Interviewer: The target is peptidase M20 domain-containing protein C757.05c from Schizosaccharomyces pombe.

Target sequence: GPLNFGYLSWGQHSILEQDSVQLISHQSLLPAGDNLISLHKSLVEIESLGGNEVNVSDFLKSYLESKGLTVELQRVSSNPTVRDNVYAYLGSQRNTKVVLTSHIDTVNPFLPYYIEGDKIHGRGSCDAKSSVAAQIFAMLELMSEGKVQEGDLSLLFVVGEEIDGIGMKTVANKLNADWEVAIFGEPTENKLGVGHKGNFRFDVYAHGKACHSGYPQEGFSAIEFLLRQCVKLMDTDLPKSKLLGPSTINIGTIEGGAAANILAAEAKAEVFIRVAEDIETIRDIAEDLFDTEHSEIKVIQYSPPQYLDYDIPGMDTVVLAYATDIPYLSDRKMKIYLFGPGSIREAHGPNEYVTFSQLFEGLNGYKRMVMYNLR

Starting minibinder: DKVEIEVTYNGRTREYYFETPEKAIRFIKMLLRRFAKRGAKEVTITVTSEDPEELERLAEEIKEALEELGYKSVEITVEGNKVTITAKE

Predicted complex (target, then binder):
């Protein structure tokens, strides 16, 4: 195929001596040796589905030690399998100004590594082994350039992000390392994530007193009550977030009653509010409407909106629709960024990929973000 | 007619943005009733609007709401296109 000679401009990535006389698509044009692309390939080829991360953790320990870093494996669990987070830094100073972090597990199913045109395919090639590889090379390049030293920068790679969050939860509770800035890697198309809306999901159970519909004064309609309260909720003007846009209200289901000639003794609604601002006030509104003598509310999901730092000049921004491990560290007094190669739209699908240019742009983005925050 | 409102209660400051002053007033009145129920001793509201007549009207409505809730000291300070209302028990 039309393999772009542009990857030949990737600095230390020499054309392999077997850049053959055939320019046919069956030839590998991957640079030989130890570079961003070869690291990315190694990571993607190691299967690390959630719960089965040990091989990638062991690989990272050996790789990072070979680069002169101090590496700690943080045991998350031993049963049914060993699962270790990886924390790496220069020298003996475990507390650093900046930490680059991403996850090393992937979603199901495993997809094999291959290159097609400018796309690097494989499970985890985008989410999030692209970020892992780019973060590692950001640190290695800054080290070789003399721009970071002991105490400046660390790497943190965690298990379980796609399934249970146990890796970052264990970091939050037991790693005992302090940072001023955390840069989380996820597919953001190399743009700074500014945040995402919160989720407030709850069920409402309304209670009435059944009676013949011809004598409504002898009962109380649960359906009528529930409908009136739902309309009041939908008519409530919730504030907008300048950054995240409006909160939205969805009455997803509503049900109740036994028959047309009987006042309904019971009714239920399922409500989902995507929260842009002030989840506590929104909860109070819902409780005022629905936690009454005629009904009660059952909270199913209650997570506030996430706001992130995006103060790096010249970098584009994006509002994100997906969740991350960030909430486990959100109570700490530090800056938190979200940034990484590739698109979430491709990441969990059957055709996951990242492009060569996205990887190198991500590497340069991480270096820029680190240097900005070390000023 | 866009209205920005900043509310400080119990040491916490929150910003709100509304498309119209009518939406802003409905929300703020509801919010102030909740603060009063929680026993708030001091509430500070800052309203920002490009329309001076709208700003004055919003300030008056907020002051009246606070007085109806039982706050005894309600002071209004004007600074350019902003009005700050401070209510104390």
């Amino acid at each position: 195929g039309p393999l772009n000679f542009g990857y030949l401009s990737w600095g230390q990535h020499s054309i392999l001596e077997q850049d053959s006389v055939q320019l046919i698509s069956h030839q590998s044009l991957l640079p030989a040796g130890d570079n961003l692309i070869s690291l990315h390939k190694s990571l993607v080829e190691i299967e690390s589905l959630g719960g089965n991360e040990v091989n990638v953790s062991d690989f990272l320990k050996s790789y990072l030690e070979s680069k002169g870093l101090t590496v700690e494996l943080q045991r998350v669990s031993s049963n049914p399998t060993v699962r270790d987070n990886v924390y790496a830094y220069l020298g003996s100073q475990r507390n650093t100004k900046v930490v680059l972090t991403s996850h090393i597990d992937t979603v199901n199913p495993f997809l094999p590594y291959y290159i097609e045109g400018d796309k690097i395919h494989g499970r985890g090639s985008c989410d999030a082994k692209s970020s892992v590889a780019a973060q590692i090379f950001a640190m290695l390049e800054l080290m070789s350039e003399g721009k970071v030293q002991e105490g400046d920068l660390s790497l943190l790679f965690v298990v379980g992000e796609e399934i249970d969050g146990i890796g970052m939860k264990t970091v939050a509770n037991k790693l005992n390392a302090d940072w001023e800035v955390a840069i989380f890697g996820e597919p953001t198309e190399n743009k700074l994530g500014v945040g995402h809306k919160g989720n407030f999901r709850f069920d409402v159970y309304a209670h009435g007193k059944a009676c013949h519909s011809g004598y409504p004064q002898e009962g109380f309609s649960a359906i009528e009550f529930l409908l009136r309260q739902c309309v009041k909720l939908m008519d409530t003007d919730l504030p907008k977030s300048k950054l995240l846009g409006p909160s939205t209200i969805n009455i997803g289901t509503i049900e109740g009653g036994a028959a047309a000639n009987i006042l309904a003794a019971e009714a239920k609604a399922e409500v989902f509010i995507r929260v842009a601002e002030d989840i506590e006030t929104i909860r109070d509104i819902a409780e005022d409407l629905f936690d009454t003598e005629h009904s009660e509310i059952k909270v199913i999901q209650y997570s506030p909106p996430q706001y992130l730092d995006y103060d790096i000049p010249g970098m584009d921004t994006v509002v994100l629709a997906y969740a991350t491990d960030i909430p486990y560290l959100s109570d700490r007094k530090m800056k938190i960024y979200l940034f990484g190669p590739g698109s979430i739209r491709e990441a969990h699908g059957p055709n996951e990929y990242v492009t060569f240019s996205q990887l190198f742009e991500g590497l340069n983005g991480y270096k820029r973000m680190v240097m900005y925050n070390l000023r | 007619d866009k209205v920005e409102i900043e509310v400080t209660y119990n040491g916490r400051t929150r910003e709100y943005y509304f498309e119209t002053p009518e939406k802003a007033i409905r929300f703020i009145k509801m919010l102030l009733r909740r603060f009063a129920k929680r026993g708030a001793k001091e509430v500070t509201i800052t309203v920002t609007s490009e329309d001076p007549e709208e700003l004055e009207r919003l300030a008056e409505e907020i002051k009246e709401a606070l007085e109806e809730l039982g706050y005894k000291s309600v002071e209004i300070t004007v600074e350019g296109n902003k009005v700050t209302i401070t209510a104390k028990e």

Every structure and outcome here comes from computed models and comparisons of their interface scores, not from measurement.

What does R12Y+R34K+R38N do to the binder?

Designer: It scores as poorly as the start, which remains our template. Arginines are replaced in strand 2 and helix 1, but neither version docks reliably.

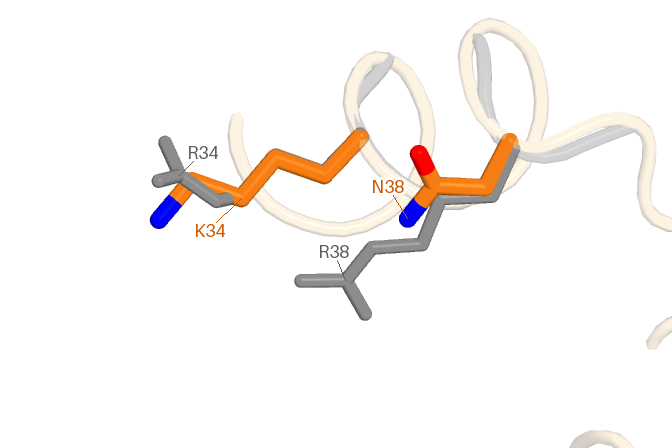
R34K and R38N, with the old binder overlaid on the new pose, show old side chains in gray and new in orange, while target residues, blue elsewhere, are too distant to draw. The close-ups each come from a single predicted structure, whose polar contacts are dashed; the description keeps to bonds found in a majority of the models.

Interviewer: How about K23R+R26K+F27L+R38Y?

Designer: The prediction is equally poor, so the template stays. These helix 1 swaps still leave the binder without a credible placement.

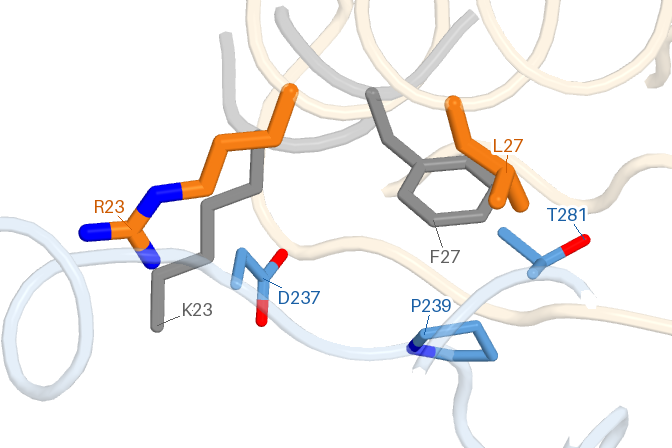
F27L and K23R appear with target D237, P239 and T281.

Interviewer: And R14Y+K23H+F35I+E68K?

Designer: This mutant comes out slightly ahead and becomes the template. The swaps span strand 2 and helices 1 and 2, but the docking remains too uncertain for contacts to explain the gain.

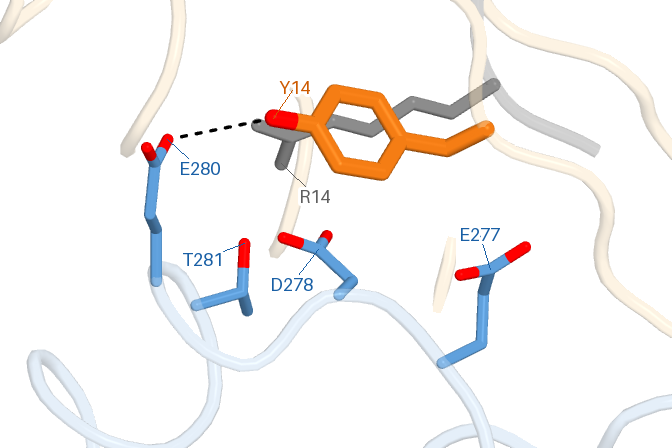
R14Y is shown with target E277, D278, E280 and T281.

Interviewer: What happens with H23M+M30F?

Designer: The pair is expected to hurt and is dropped. It puts a nonpolar side chain and a bulky ring on helix 1, but without a dependable pose the cause is unclear.

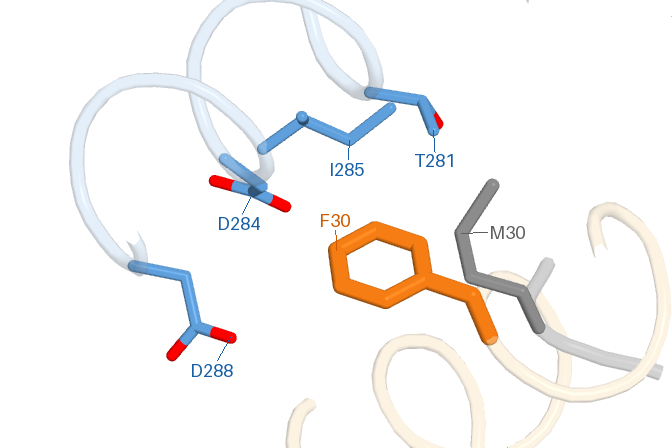
M30F appears with target T281, D284, I285 and D288.

Interviewer: What about Y16W+H23K?

Designer: It scores below the template and is set aside. Strand 2 gains a larger ring and helix 1 regains a lysine, with no trustworthy contacts to interpret.

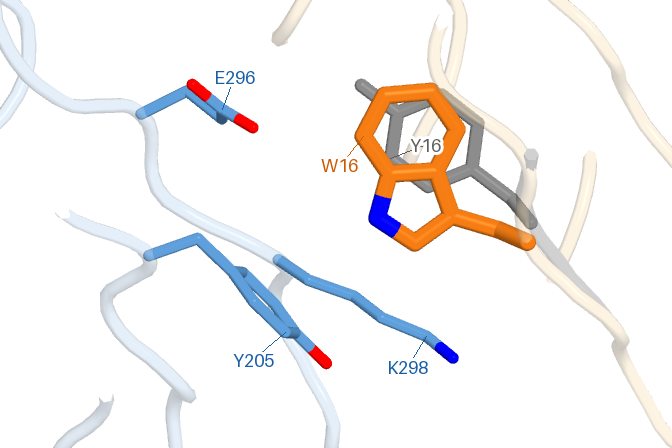
Y16W is shown with target Y205, E296 and K298, the old binder overlaid on the new pose.

Interviewer: How does A24S+R26Y fare?

Designer: It is far superior by the score and becomes the template. The binder now has a well-defined placement. On its helix 1, Y26 lies against target T236, I285 and L289 and hydrogen-bonds to D288, while binder S24 only grazes target D237.

Tyrosine plausibly suits this spot because its ring can cover nonpolar side chains while its hydroxyl reaches an acid. That makes Y26 the likelier contributor, although the swaps arrive together and neither can take sole credit.

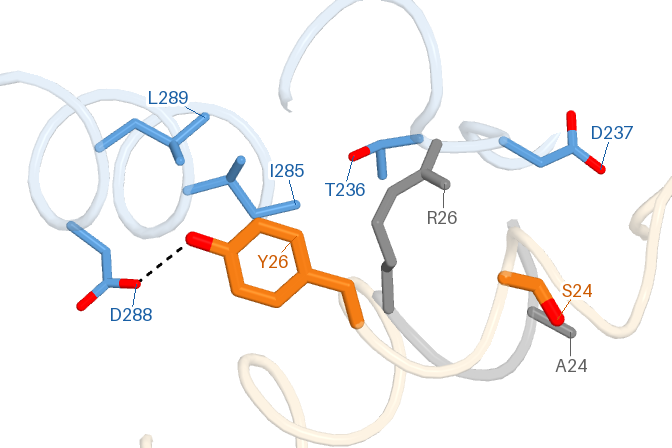
R26Y and A24S appear with target T236, D237, I285, D288 and L289, the old binder overlaid on the new pose.

Interviewer: What does T20N+H23K+K29L+M30I do?

Designer: It comes out about level, so the template stands. The binder's loop residue 20 and helix residue 23 keep their hydrogen bonds to target D237. These involve backbone atoms, which may explain the tolerance for new side chains.

Binder I30 rests against target D284, I285 and D288 as methionine does, and position 29 has no lasting contact either way. Binder R34 gains packing against target T281.

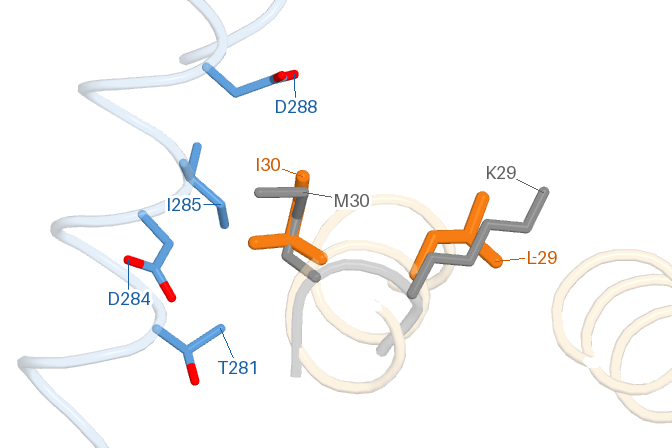
M30I and K29L are shown with target T281, D284, I285 and D288.

Interviewer: And H23W+S24A+Y26R?

Designer: That falls far behind in the prediction and is discarded. The reliable docking disappears, and with it binder Y26's fit against target T236, I285 and L289 and binder H23's against target D235 and D237. This is consistent with the S24 and Y26 pair mattering, though the bulky W23 could also be at fault.

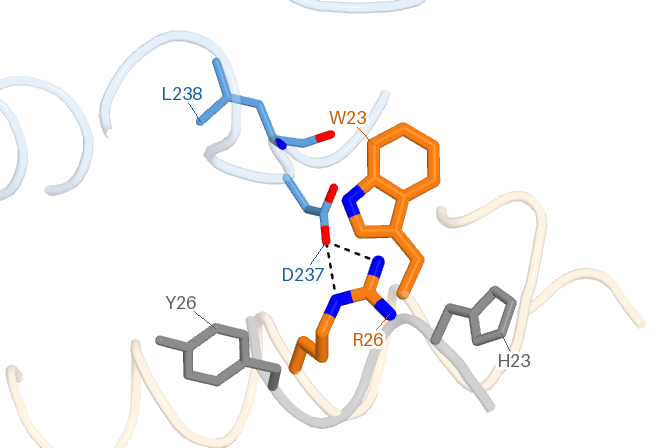
H23W and Y26R appear with target D237 and L238, the old binder overlaid on the new pose.

Interviewer: How does H23K+E54A compare?

Designer: The score hardly moves, and the template is retained. Binder K23 keeps the backbone bond to target D237 but loses contact with D235, while position 54, on helix 2, has no steady partner. Binder Y16 and R34 gain packing against target E277 and T281, respectively, and binder E19 loses its packing against target K240. These shifts may offset each other.

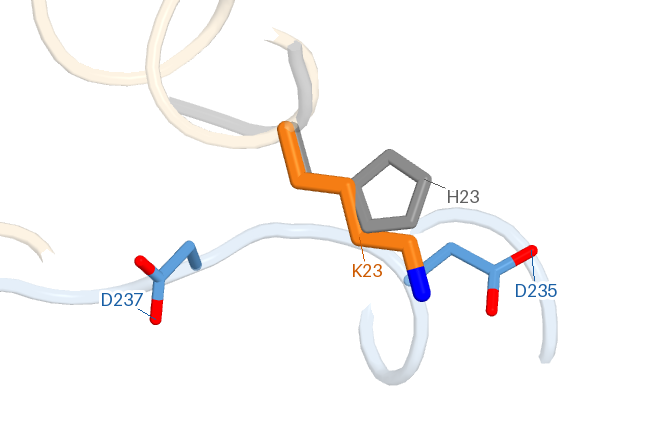
H23K is shown with target D235 and D237.

Interviewer: What about I5L+T20N+H23K+T84I?

Designer: It is roughly a tie, and nothing carries forward. Binder positions 5 and 84, in strands 1 and 5, make no persistent target contact, and 20 and 23 keep their partners. Binder Y16 picks up target E277. Meanwhile, target K240 loses a salt bridge to binder D1 and has the like charge of binder K2 nearby.

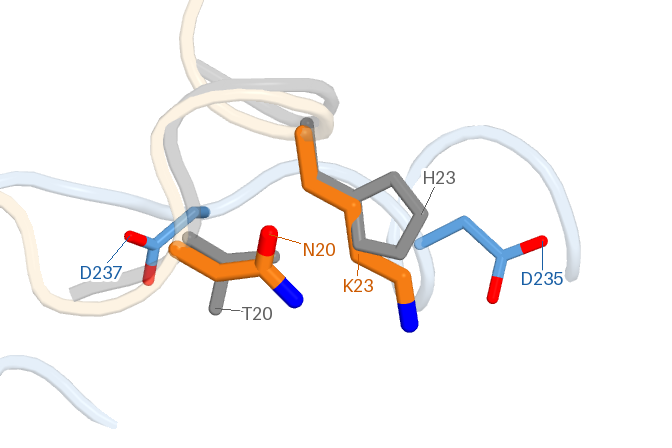
H23K and T20N appear with target D235 and D237.

Interviewer: And T20N+H23K+K29L+E54A?

Designer: It scores about the same as the template, which stays. Binder N20 and K23 preserve the contacts around target D237, and L29 and A54 make no steady ones. Binder R34 again meets target T281, without a clear benefit.

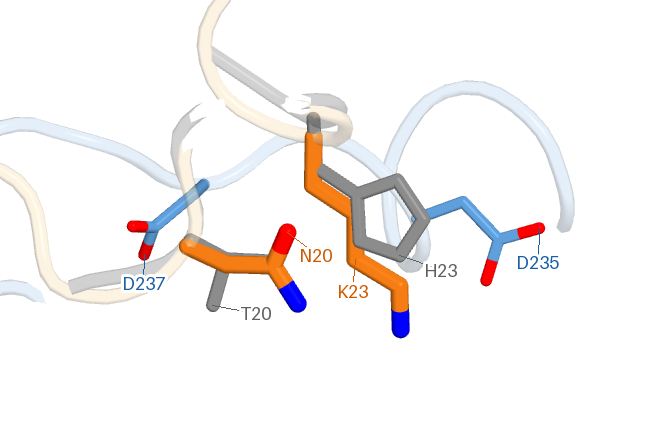
Target D235 and D237 are drawn with H23K and T20N.

Interviewer: What comes of R12E+T20N+H23K+M30I?

Designer: This mutant scores slightly above the template and replaces it. Binder N20, K23 and I30 keep their predecessors' contacts, and R34 adds packing against target T281.

Those three swaps are neutral alongside K29L, so the difference may lie in adding R12E or keeping K29. Neither position steadily touches the target, so the contacts leave this small gain unexplained.

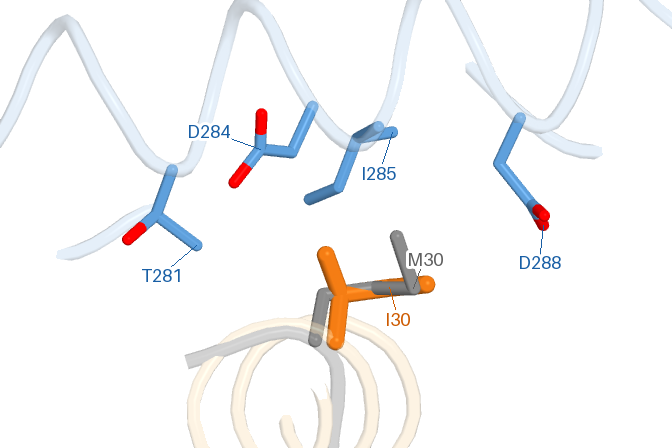
M30I is shown with target T281, D284, I285 and D288.

Interviewer: What does E19Q do?

Designer: It makes little predicted difference, and E19 stays. Glutamine in this binder loop loses the salt bridge to target K240 but still lies against it and keeps the backbone hydrogen bond to target D237. The charge therefore seems dispensable.

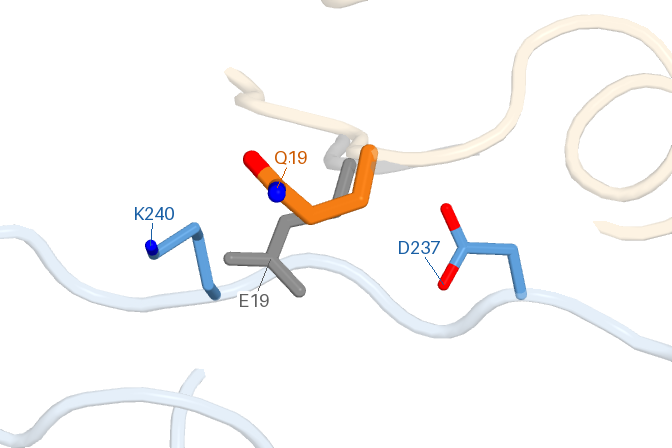
E19Q appears with target D237 and K240.

Interviewer: How about E4D+Y16M?

Designer: The result is about even, leaving the template unchanged. On binder strand 1, the shorter D4 loses the salt bridge to target K242. On strand 2, M16 only brushes target P239 and D278, whereas tyrosine packs against both and hydrogen-bonds to D278. Binder F27 gains contact with target L238, which may compensate.

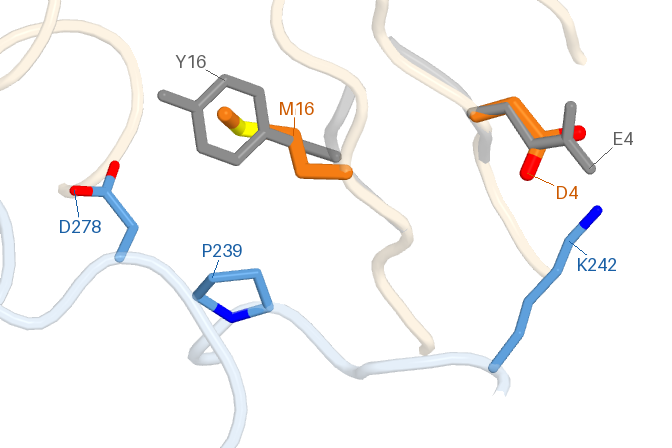
Y16M and E4D are shown with target P239, K242 and D278.

Interviewer: Which design is best overall?

Designer: It is the start plus R12E+R14Y+T20N+A24S+R26Y+M30I+F35I+E68K, with position 23 back to lysine. It scores far above the start, and its interface is predicted with confidence.

Its sequence is: DKVEIEVTYNGETYEYYFENPEKSIYFIKILLRRIAKRGAKEVTITVTSEDPEELERLAEEIKEALEKLGYKSVEITVEGNKVTITAKE

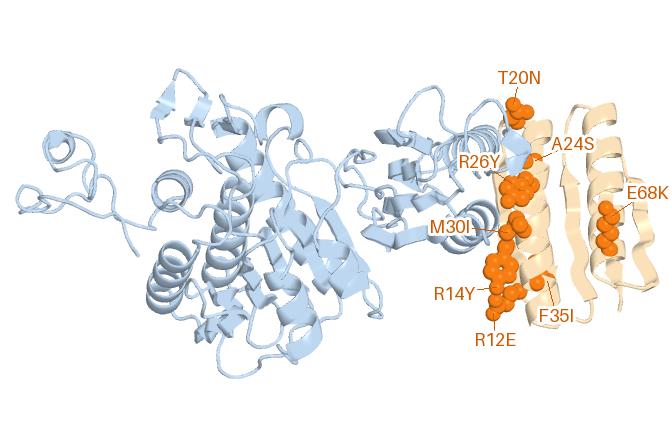
The whole complex shows the target in pale blue and the binder in pale orange, with side chains that differ from the start as orange spheres.

Interviewer: What does this target want from a binder?

Designer: The predictions favor a helix that covers the nonpolar patch around target I285 and L289 and offers polar partners to the surrounding acids. The best support is for binder Y26 together with S24. Nonpolar F27 and I30 extend the binder's packing. Its R33, R34 and R38 form salt bridges among target D278, E280, D284 and D288, though no swap tests them in this pose.

Along the target's D237 to K240 loop, the models favor backbone hydrogen bonds involving binder positions 17, 19, 20 and 23, plus aromatic packing from binder F18. Side chains there have some latitude: glutamate or glutamine at 19, threonine or asparagine at 20, and histidine or lysine at 23. The salt bridges from binder E4 and E19 each appear optional.

The clearest thing to avoid, by these predictions, is giving up Y26 and S24 while placing tryptophan at 23.